The target was an IS3/IS911 family transposase from Bacillota.

Target sequence: MRIKGVRKNLTLEDRVEVVKHYLEISRDYSETAIKFEVSYQQVYQWVQKYNKFGVDGLIDRRGKRKAEDELTEVEKLKLNIKLLEAKNRRIELENAFLKKLNELEGV

Starting binder sequence: DDDDDDDEEIIAELAAAMVKKILKKLAKIRSSSSDPAERRKKYEKLASDVVDEVLDNYPNPKFAEVVLKQLKKQ

Structure prediction before any mutation:
């Protein structure tokens, strides 16, 4: 019997979706961890690695998952673009509300 | 009577409630600070909090667009 806290194996695409949700929707490590059934620490580390290295930081290059090292540069670029667009959508939405609030202030 | 048609009406009502909430918080910021820099920080936090609430309730950019559209009418 599996106990609570045992995570399922995650692919690179799964890890990308976790980071995408954090960057665009939640901005909350705990909510994201619960939604994707992973640990808080896993979400935190994936986001930090993405911030430092882009999608390369999400690729598991330890001997257990060497198939991920075989991604083409085009495939990596597409994933990086997906995450950058998610981050930009969130920022643009925040800026749209801020701009409107400043207009309503009338300063 | 399709669910999609009901969603538009529900979305408009939820957006109106959100706009009312936003305007109340804006009025509190307006009355609580005369320092423009301090007020700017409060607006930035309000904008971030609104986006969080909008996406928690309706993780579809369309709801946010409806809220912004109704705010423009104010």
């Amino acid at each position: 019997m599996r106990i609570k806290g045992v995570r399922k194996n995650l692919t690179l695409e799964d890890r990308v979706e976790v980071v995408k949700h954090y960057l665009e929707i939640s901005r909350d490590y705990s909510e994201t961890a619960i939604k994707f059934e992973v640990s808080y620490q896993q979400v935190y580390q994936w986001v930090q690695k993405y911030n430092k290295f882009g999608v390369d930081g999400l690729i598991d290059r330890r001997g257990k998952r060497k198939a991920e090292d075989e991604l083409t540069e085009v495939e990596k670029l597409k994933l990086n673009i997906k995450l950058l667009e998610a981050k930009n959508r969130r920022i643009e939405l925040e800026n749209a509300f801020l701009k409107k609030l400043n207009e309503l202030e009338g300063v | 009577d399709d669910d999609d048609d009901d969603d538009e009406e529900i979305i408009a009502e939820l957006a109106a409630a959100m706009v009312k909430k936003i305007l109340k918080k804006l009025a509190k910021i307006r009355s609580s600070s005369s320092d423009p820099a301090e007020r700017r920080k409060k607006y930035e936090k309000l904008a971030s909090d609104v986006v969080d609430e909008v996406l928690d309730n309706y993780p579809n950019p369309k709801f946010a667009e409806v809220v912004l559209k109704q705010l423009k009418k104010q």

All structures and binding outcomes described here were predicted by computation rather than measured.

## Round 1: V50Y

The starting design served as the first template. In its second helix, Val50 rested against the target's Phe97, and the edit replaced it with tyrosine. The result was a predicted loss. No reliable bound arrangement emerged, perhaps because the long, rigid ring needed more room than the space beside Phe97 offered.

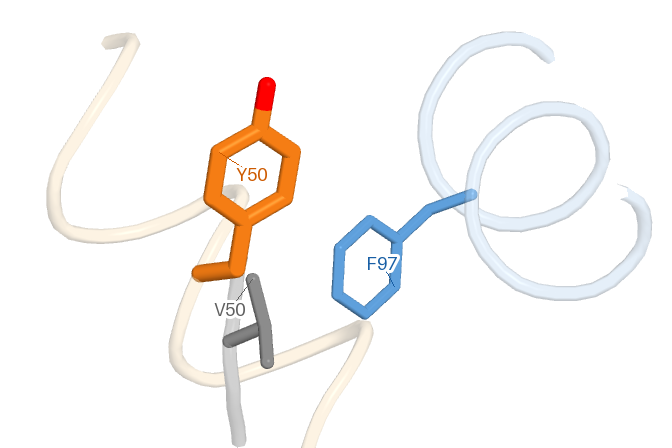
V50Y beside the target's Phe97, with the old side chain in gray, the new one in orange and target residues in blue. Each close-up shows one of several predicted models, with close polar atoms joined by dashes; the discussion ignores those that don't recur across predictions.

## Round 2: A47E and P61W

Ala47, in the binder's second helix, touched the target's Phe97 and Leu98, while Pro61, in a loop, had no lasting contact. Together the edits were predicted to be neutral, and neither was kept. The binder shifted, with Trp61 meeting the target's Glu24, Arg89 and Leu93. Glu47 lay against Leu98 and Leu101 but near the like-charged Glu105, which lost its polar links to the binder's Arg30 and Tyr43. New packing may have offset poorer electrostatics.

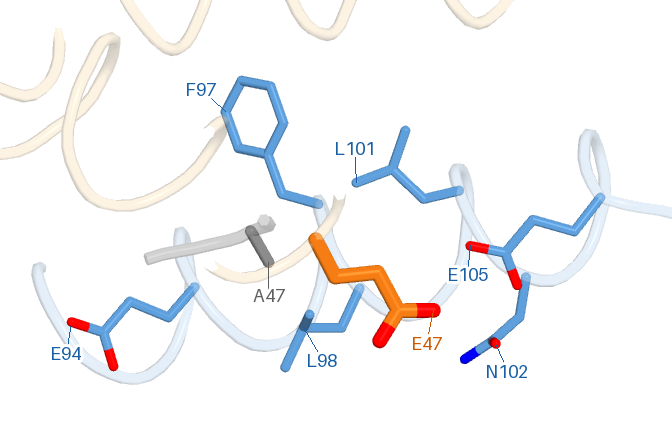
A47E among the target's Phe97, Leu98, Leu101 and Glu105.

## Round 3: L68Y

Leu68, in the binder's third helix, lay across the target's Ala96 and Phe97. Exchanging it for tyrosine was predicted to be harmful, and the template stood. The complex could not be modelled with confidence. A flat ring with a polar tip may have fitted this nonpolar patch less well than leucine did.

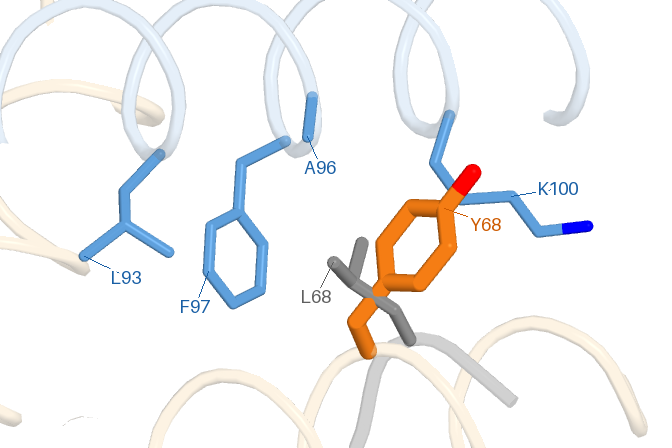
L68Y near the target's Leu93, Ala96, Phe97 and Lys100.

## Round 4: V50I

The binder's Val50, whose partner was the target's Phe97, became isoleucine. This brought a predicted gain, and the design became the template. Ile50 held on to Phe97 and also reached Leu101. Isoleucine keeps valine's branched shape and adds one carbon, apparently enough to improve packing without the crowding suspected for tyrosine.

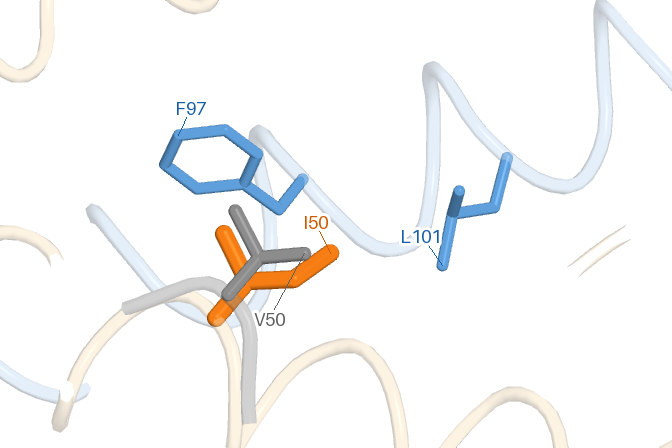
V50I with the target's Phe97 and Leu101.

## Round 5: L55M

Leu55, in the binder's second helix, leaned on the target's Ile25. Methionine in its place was predicted to be harmless but no better, so leucine stayed. Met55 touched the same residue, although a backbone hydrogen bond from the binder's Ser48 to the target's Arg90 disappeared. Either nonpolar side chain seemed adequate here.

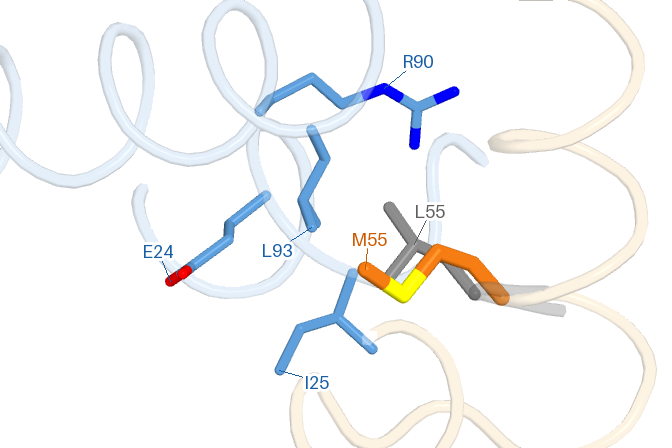
L55M near the target's Glu24, Ile25, Arg90 and Leu93, with the old binder laid onto the new pose.

## Round 6: L26K and R30K

Lysine replaced two residues of the binder's first helix: Leu26, which touched the target's Leu101, Leu104 and Glu105, and Arg30, which formed a salt bridge with Glu105. There was no predicted change, and the pair was set aside. Lys26 took over the salt bridge while still lying against both leucines, and Lys30 simply touched Glu105. The charge pairing had moved along the helix, which probably explained the even result.

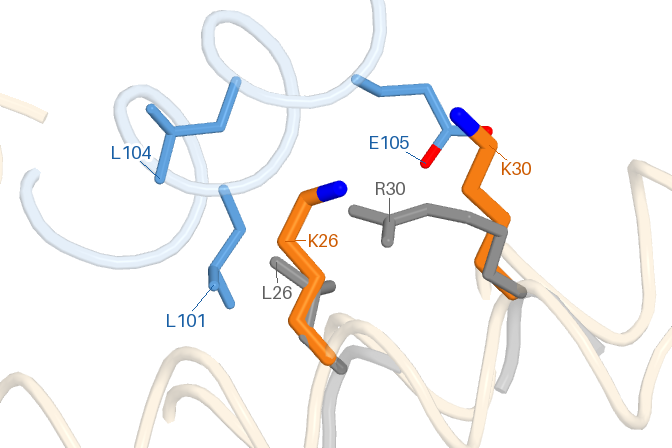
L26K and R30K facing the target's Leu101, Leu104 and Glu105.

## Round 7: Y43H and L71F

Tyr43, in the binder's second helix, hydrogen-bonded to the target's Glu105, and Leu71, in the third, contacted Phe97 and Lys100. The combination was predicted to be helpful, and both edits entered the template.

His43 sat against the target's Leu101 and Glu105 and hydrogen-bonded to Asn102. Phe71 retained leucine's partners and added Leu101 and Leu104, while the backbone of neighbouring Lys72 gained a hydrogen bond to the target's Lys100. Broader nonpolar coverage or the new polar bonds could have been responsible, and neither edit could be credited alone.

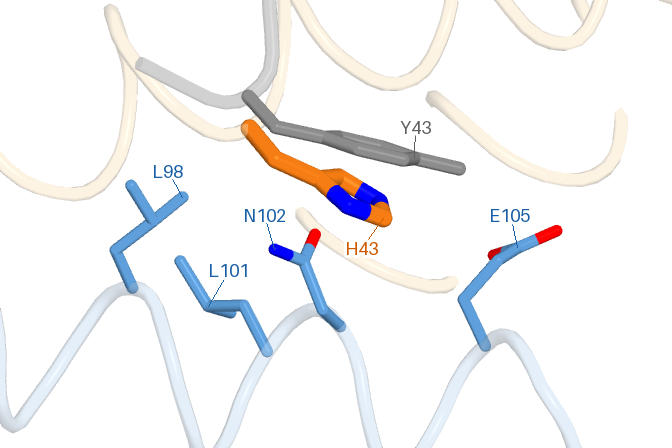
Y43H beside the target's Leu98, Leu101, Asn102 and Glu105.

## Round 8: K72E

This edit reversed the charge of the binder's Lys72, whose backbone was hydrogen-bonded to the target's Lys100. It was predicted to make no real difference and was not adopted. Glu72 made the same bond and formed no salt bridge. A contact through the main chain would be expected to depend little on the side chain.

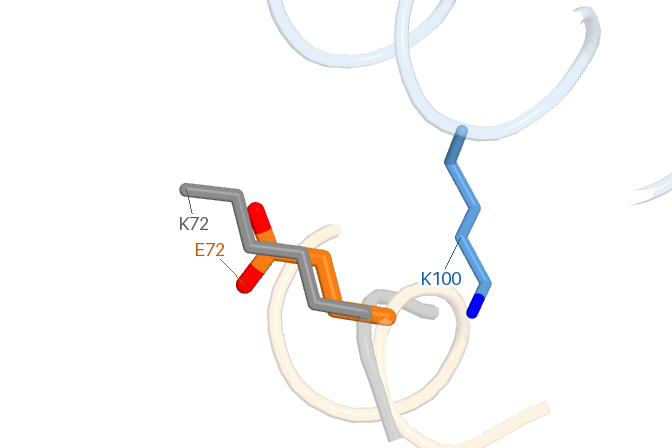
K72E next to the target's Lys100.

## Round 9: V51D and A64V

Val51, in the binder's second helix, nestled among the target's Arg90, Leu93, Glu94 and Phe97. Ala64, in the third helix, only grazed Leu93. Changing both produced a large predicted loss, and the template was retained. No dependable complex was obtained. Aspartate was the likelier cause, since it put a charge against nonpolar groups and near Glu94, but this round did not separate the edits.

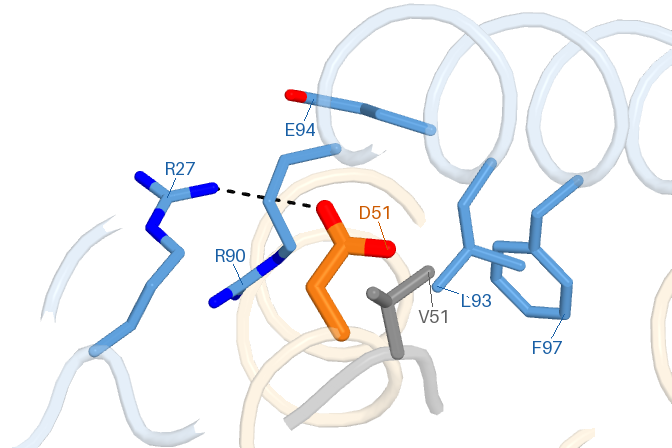
V51D amid the target's Arg90, Leu93, Glu94 and Phe97.

## Round 10: A64V and F71E

The binder's Ala64, at the fringe of the target's Leu93, again became valine. Phe71, which covered Phe97, Lys100, Leu101 and Leu104, became glutamate. The pair was predicted to be neutral and was not carried forward.

Val64 reached Phe97, whereas Glu71 made no lasting contact and the binder's His43 lost its partners. In exchange, the binder's Leu23 met the target's Leu104, and the backbones of Leu68 and Gln70 hydrogen-bonded to Lys100. These contacts may have compensated for the missing ring. The tolerance of Val64 here also strengthened the suspicion against V51D.

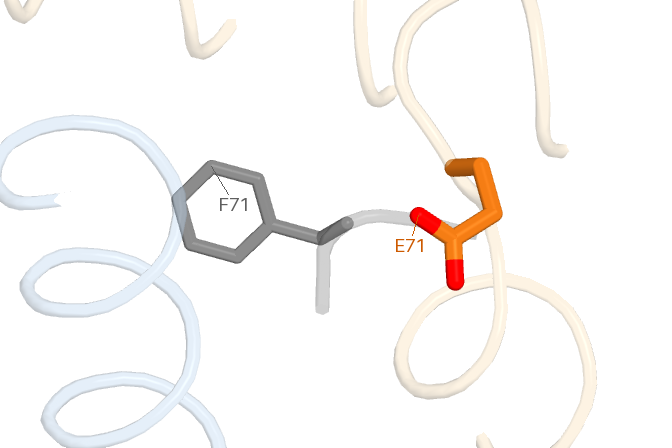
F71E, with the old binder laid onto the new pose and no target residue close enough to be drawn.

## Round 11: R30E and A47I

The binder's Arg30 hydrogen-bonded to the backbone of the target's Leu104, and Ala47 sat against Phe97 and Leu98. Editing them together was predicted to be very harmful, so both edits were dropped. The binder found no convincing placement. Glutamate could not donate arginine's hydrogen bond and may have repelled the target's Glu105. Isoleucine, which branches close to the backbone, may have crowded a site where the more flexible glutamate had been accommodated with a shift. Either edit could have been the cause.

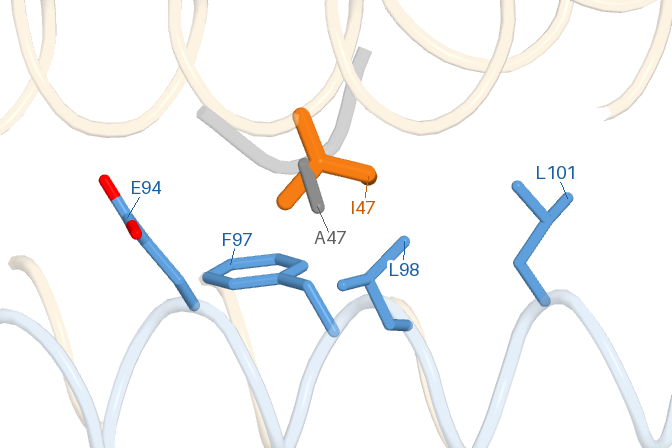
A47I near the target's Glu94, Phe97, Leu98 and Leu101.

## Round 12: V51F and D56S

Both edits fell in the binder's second helix, where Val51 contacted the target's Arg90, Leu93, Glu94 and Phe97, and Asp56 lay near the like-charged Glu31. A large predicted loss followed, leaving the template as it was. No trustworthy bound structure resulted. Since serine should have eased the repulsion, suspicion fell on phenylalanine's bulk. Neither replacement of Val51 was tested alone, but both outcomes were consistent with a site needing a small, nonpolar side chain.

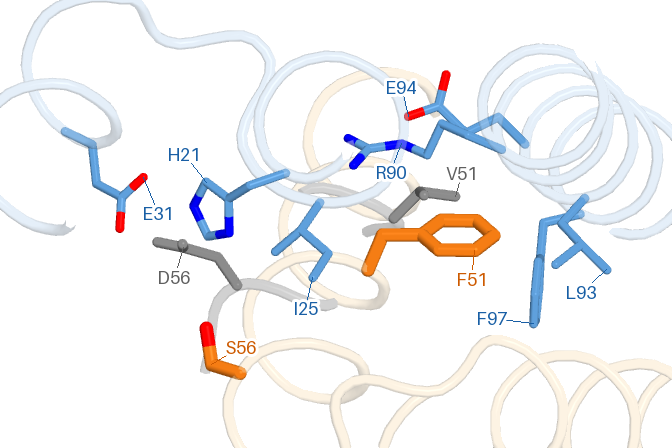
V51F and D56S with the target's Ile25, Glu31, Arg90, Leu93, Glu94 and Phe97.

## Round 13: D52T

Asp52, in the binder's second helix, formed a salt bridge with the target's Arg90. Threonine there gave a predicted gain and joined the template. Thr52 engaged Arg90 through a hydrogen bond instead. The contacts alone did not explain the improvement, though a neutral hydroxyl generally costs less than a carboxylate to withdraw from water.

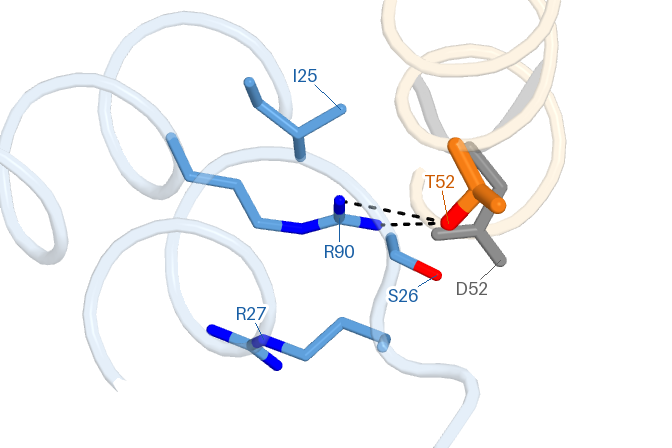
D52T near the target's Ile25, Ser26, Arg27 and Arg90.

## Round 14: L55M

Methionine was tried again at the binder's Leu55, which now touched the target's Ile25 and Leu93. The edit was predicted to be neutral and was not kept. Met55 stayed on Ile25 and traded Leu93 for Glu24, apparently an even exchange.

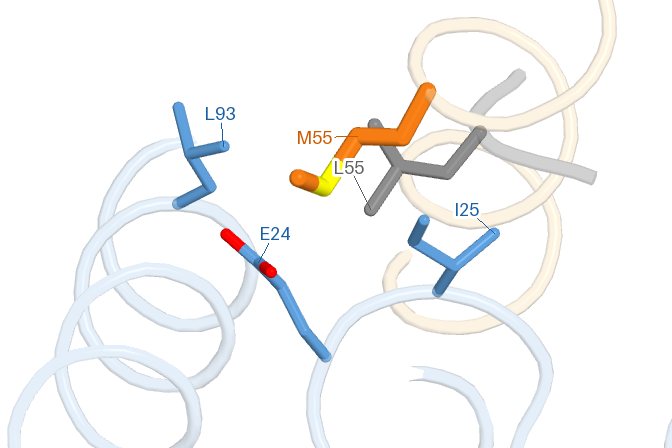
L55M with the target's Glu24, Ile25 and Leu93.

## Round 15: T52Q

The binder's Thr52, hydrogen-bonded to the target's Arg90, was lengthened to glutamine. This was predicted to be harmful, and threonine remained. Gln52 kept the bond to Arg90 and reached the backbone of Ile25 and Ser26, while the binder's Pro61 met Ile25. However, the binder's Ser48 lost its hydrogen bonds to the target's Arg90 and Glu94. The longer side chain seemed to win its own contacts at the expense of a neighbour's.

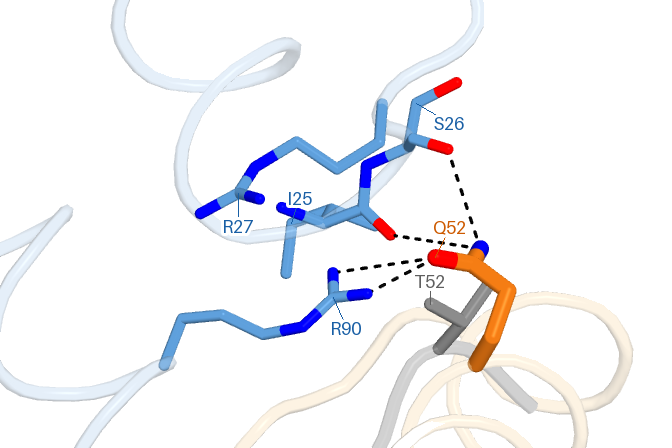
T52Q beside the target's Ile25, Ser26, Arg27 and Arg90.

## Round 16: L55G

Glycine removed the side chain of the binder's Leu55, which had rested on the target's Ile25 and Leu93. Predicted binding was about unchanged, and the template kept leucine. Gly55 merely brushed Ile25. Together with the methionine results, this suggested that the side chain contributed little despite its contacts.

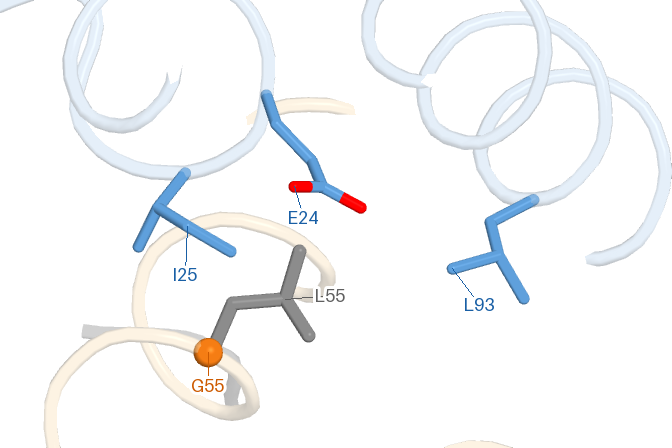
L55G near the target's Glu24, Ile25 and Leu93.

## Round 17: D56I and A64P

The binder's Asp56 touched the target's Ile25 and lay close to the negative charge of Glu31, while Ala64 made only glancing contact with Phe97. The two edits yielded a predicted gain and formed the new template.

Ile56 lay against the target's Ile25, Ser26 and Glu31, and Pro64 settled on Leu93. The binder's Thr52 also gained a hydrogen bond to the backbone of Ser26. Replacing a repulsive charge with nonpolar surface plausibly helped, as might proline's compact ring, but their shares were unknown.

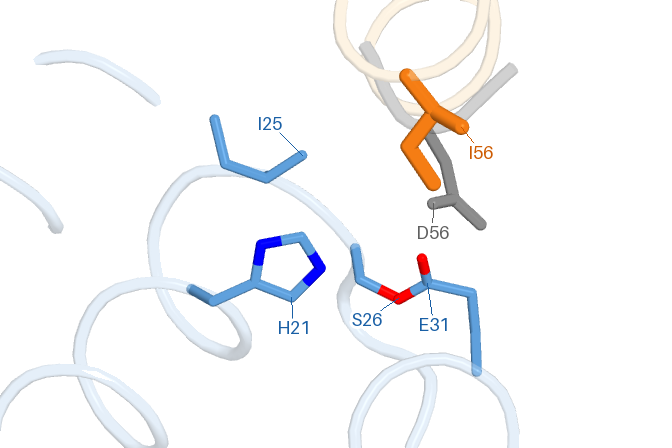
D56I against the target's His21, Ile25, Ser26 and Glu31.

## Round 18: L26R

Arginine replaced the binder's Leu26, which contacted the target's Leu101 and Leu104. The edit was predicted to be harmless, with no advantage, and was not retained. Arg26 preserved both contacts and hydrogen-bonded to the backbone of Leu104. As with lysine earlier, the hydrocarbon stem of a long, charged side chain apparently stood in for leucine.

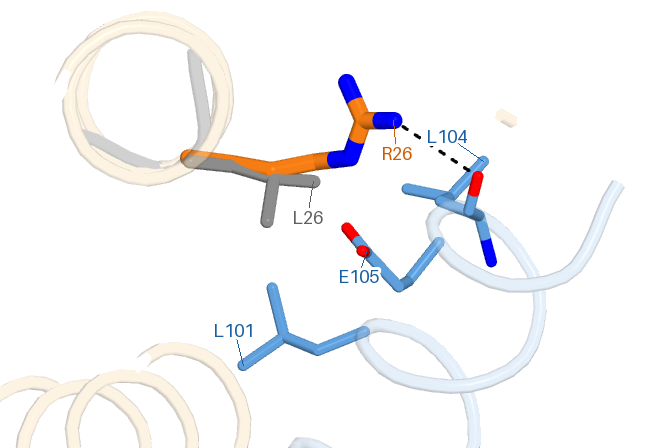
L26R beside the target's Leu101, Leu104 and Glu105.

## The resulting design

The best design overall was the template from round 17, carrying Y43H, V50I, D52T, D56I, A64P and L71F. It represented a large predicted gain over the start, and its interface was modelled with confidence.

Final binder sequence: DDDDDDDEEIIAELAAAMVKKILKKLAKIRSSSSDPAERRKKHEKLASDIVTEVLINYPNPKFPEVVLKQFKKQ

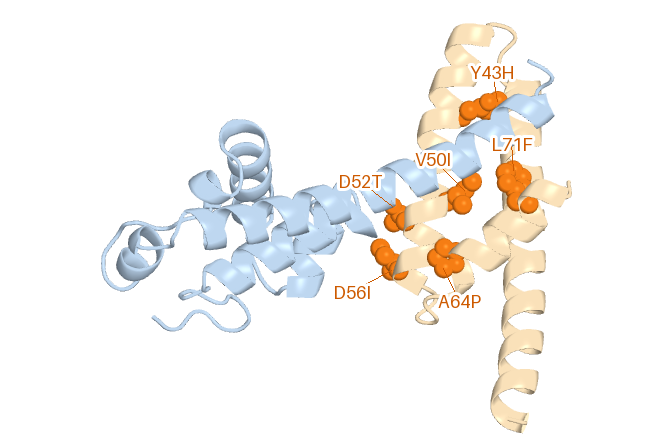
The whole final complex, with the target in pale blue, the binder in pale orange and side chains that differ from the start as orange spheres.

The predictions favored close-fitting nonpolar coverage of the target's helical face formed by Leu93, Phe97, Leu98, Leu101 and Leu104. At its centre, the binder did best with isoleucine at 50, valine at 51 and leucine at 68, supported by Ala47 and Val67. Phe71 and Pro64 extended this coverage, although each arrived with another edit and Phe71 could be lost when other contacts rearranged.

Around that core, the predictions favored short, neutral hydrogen-bonding side chains: the binder's Thr52 and Ser48 by the target's Arg90 and Glu94, and His43 by Asn102. Beside the target's Glu31, the preferred design had isoleucine at binder position 56 in place of an acid, and it paired the target's Glu105 with the binder's Arg39. Binder positions 26, 55 and 72 tolerated the replacements tried, without benefit.

The predictions weighed against tyrosine at binder positions 50 and 68 and glutamine at 52. Less certainly, because the edits came in pairs, they also disfavored charge or bulk at 51, and an acid at 30 combined with isoleucine at 47.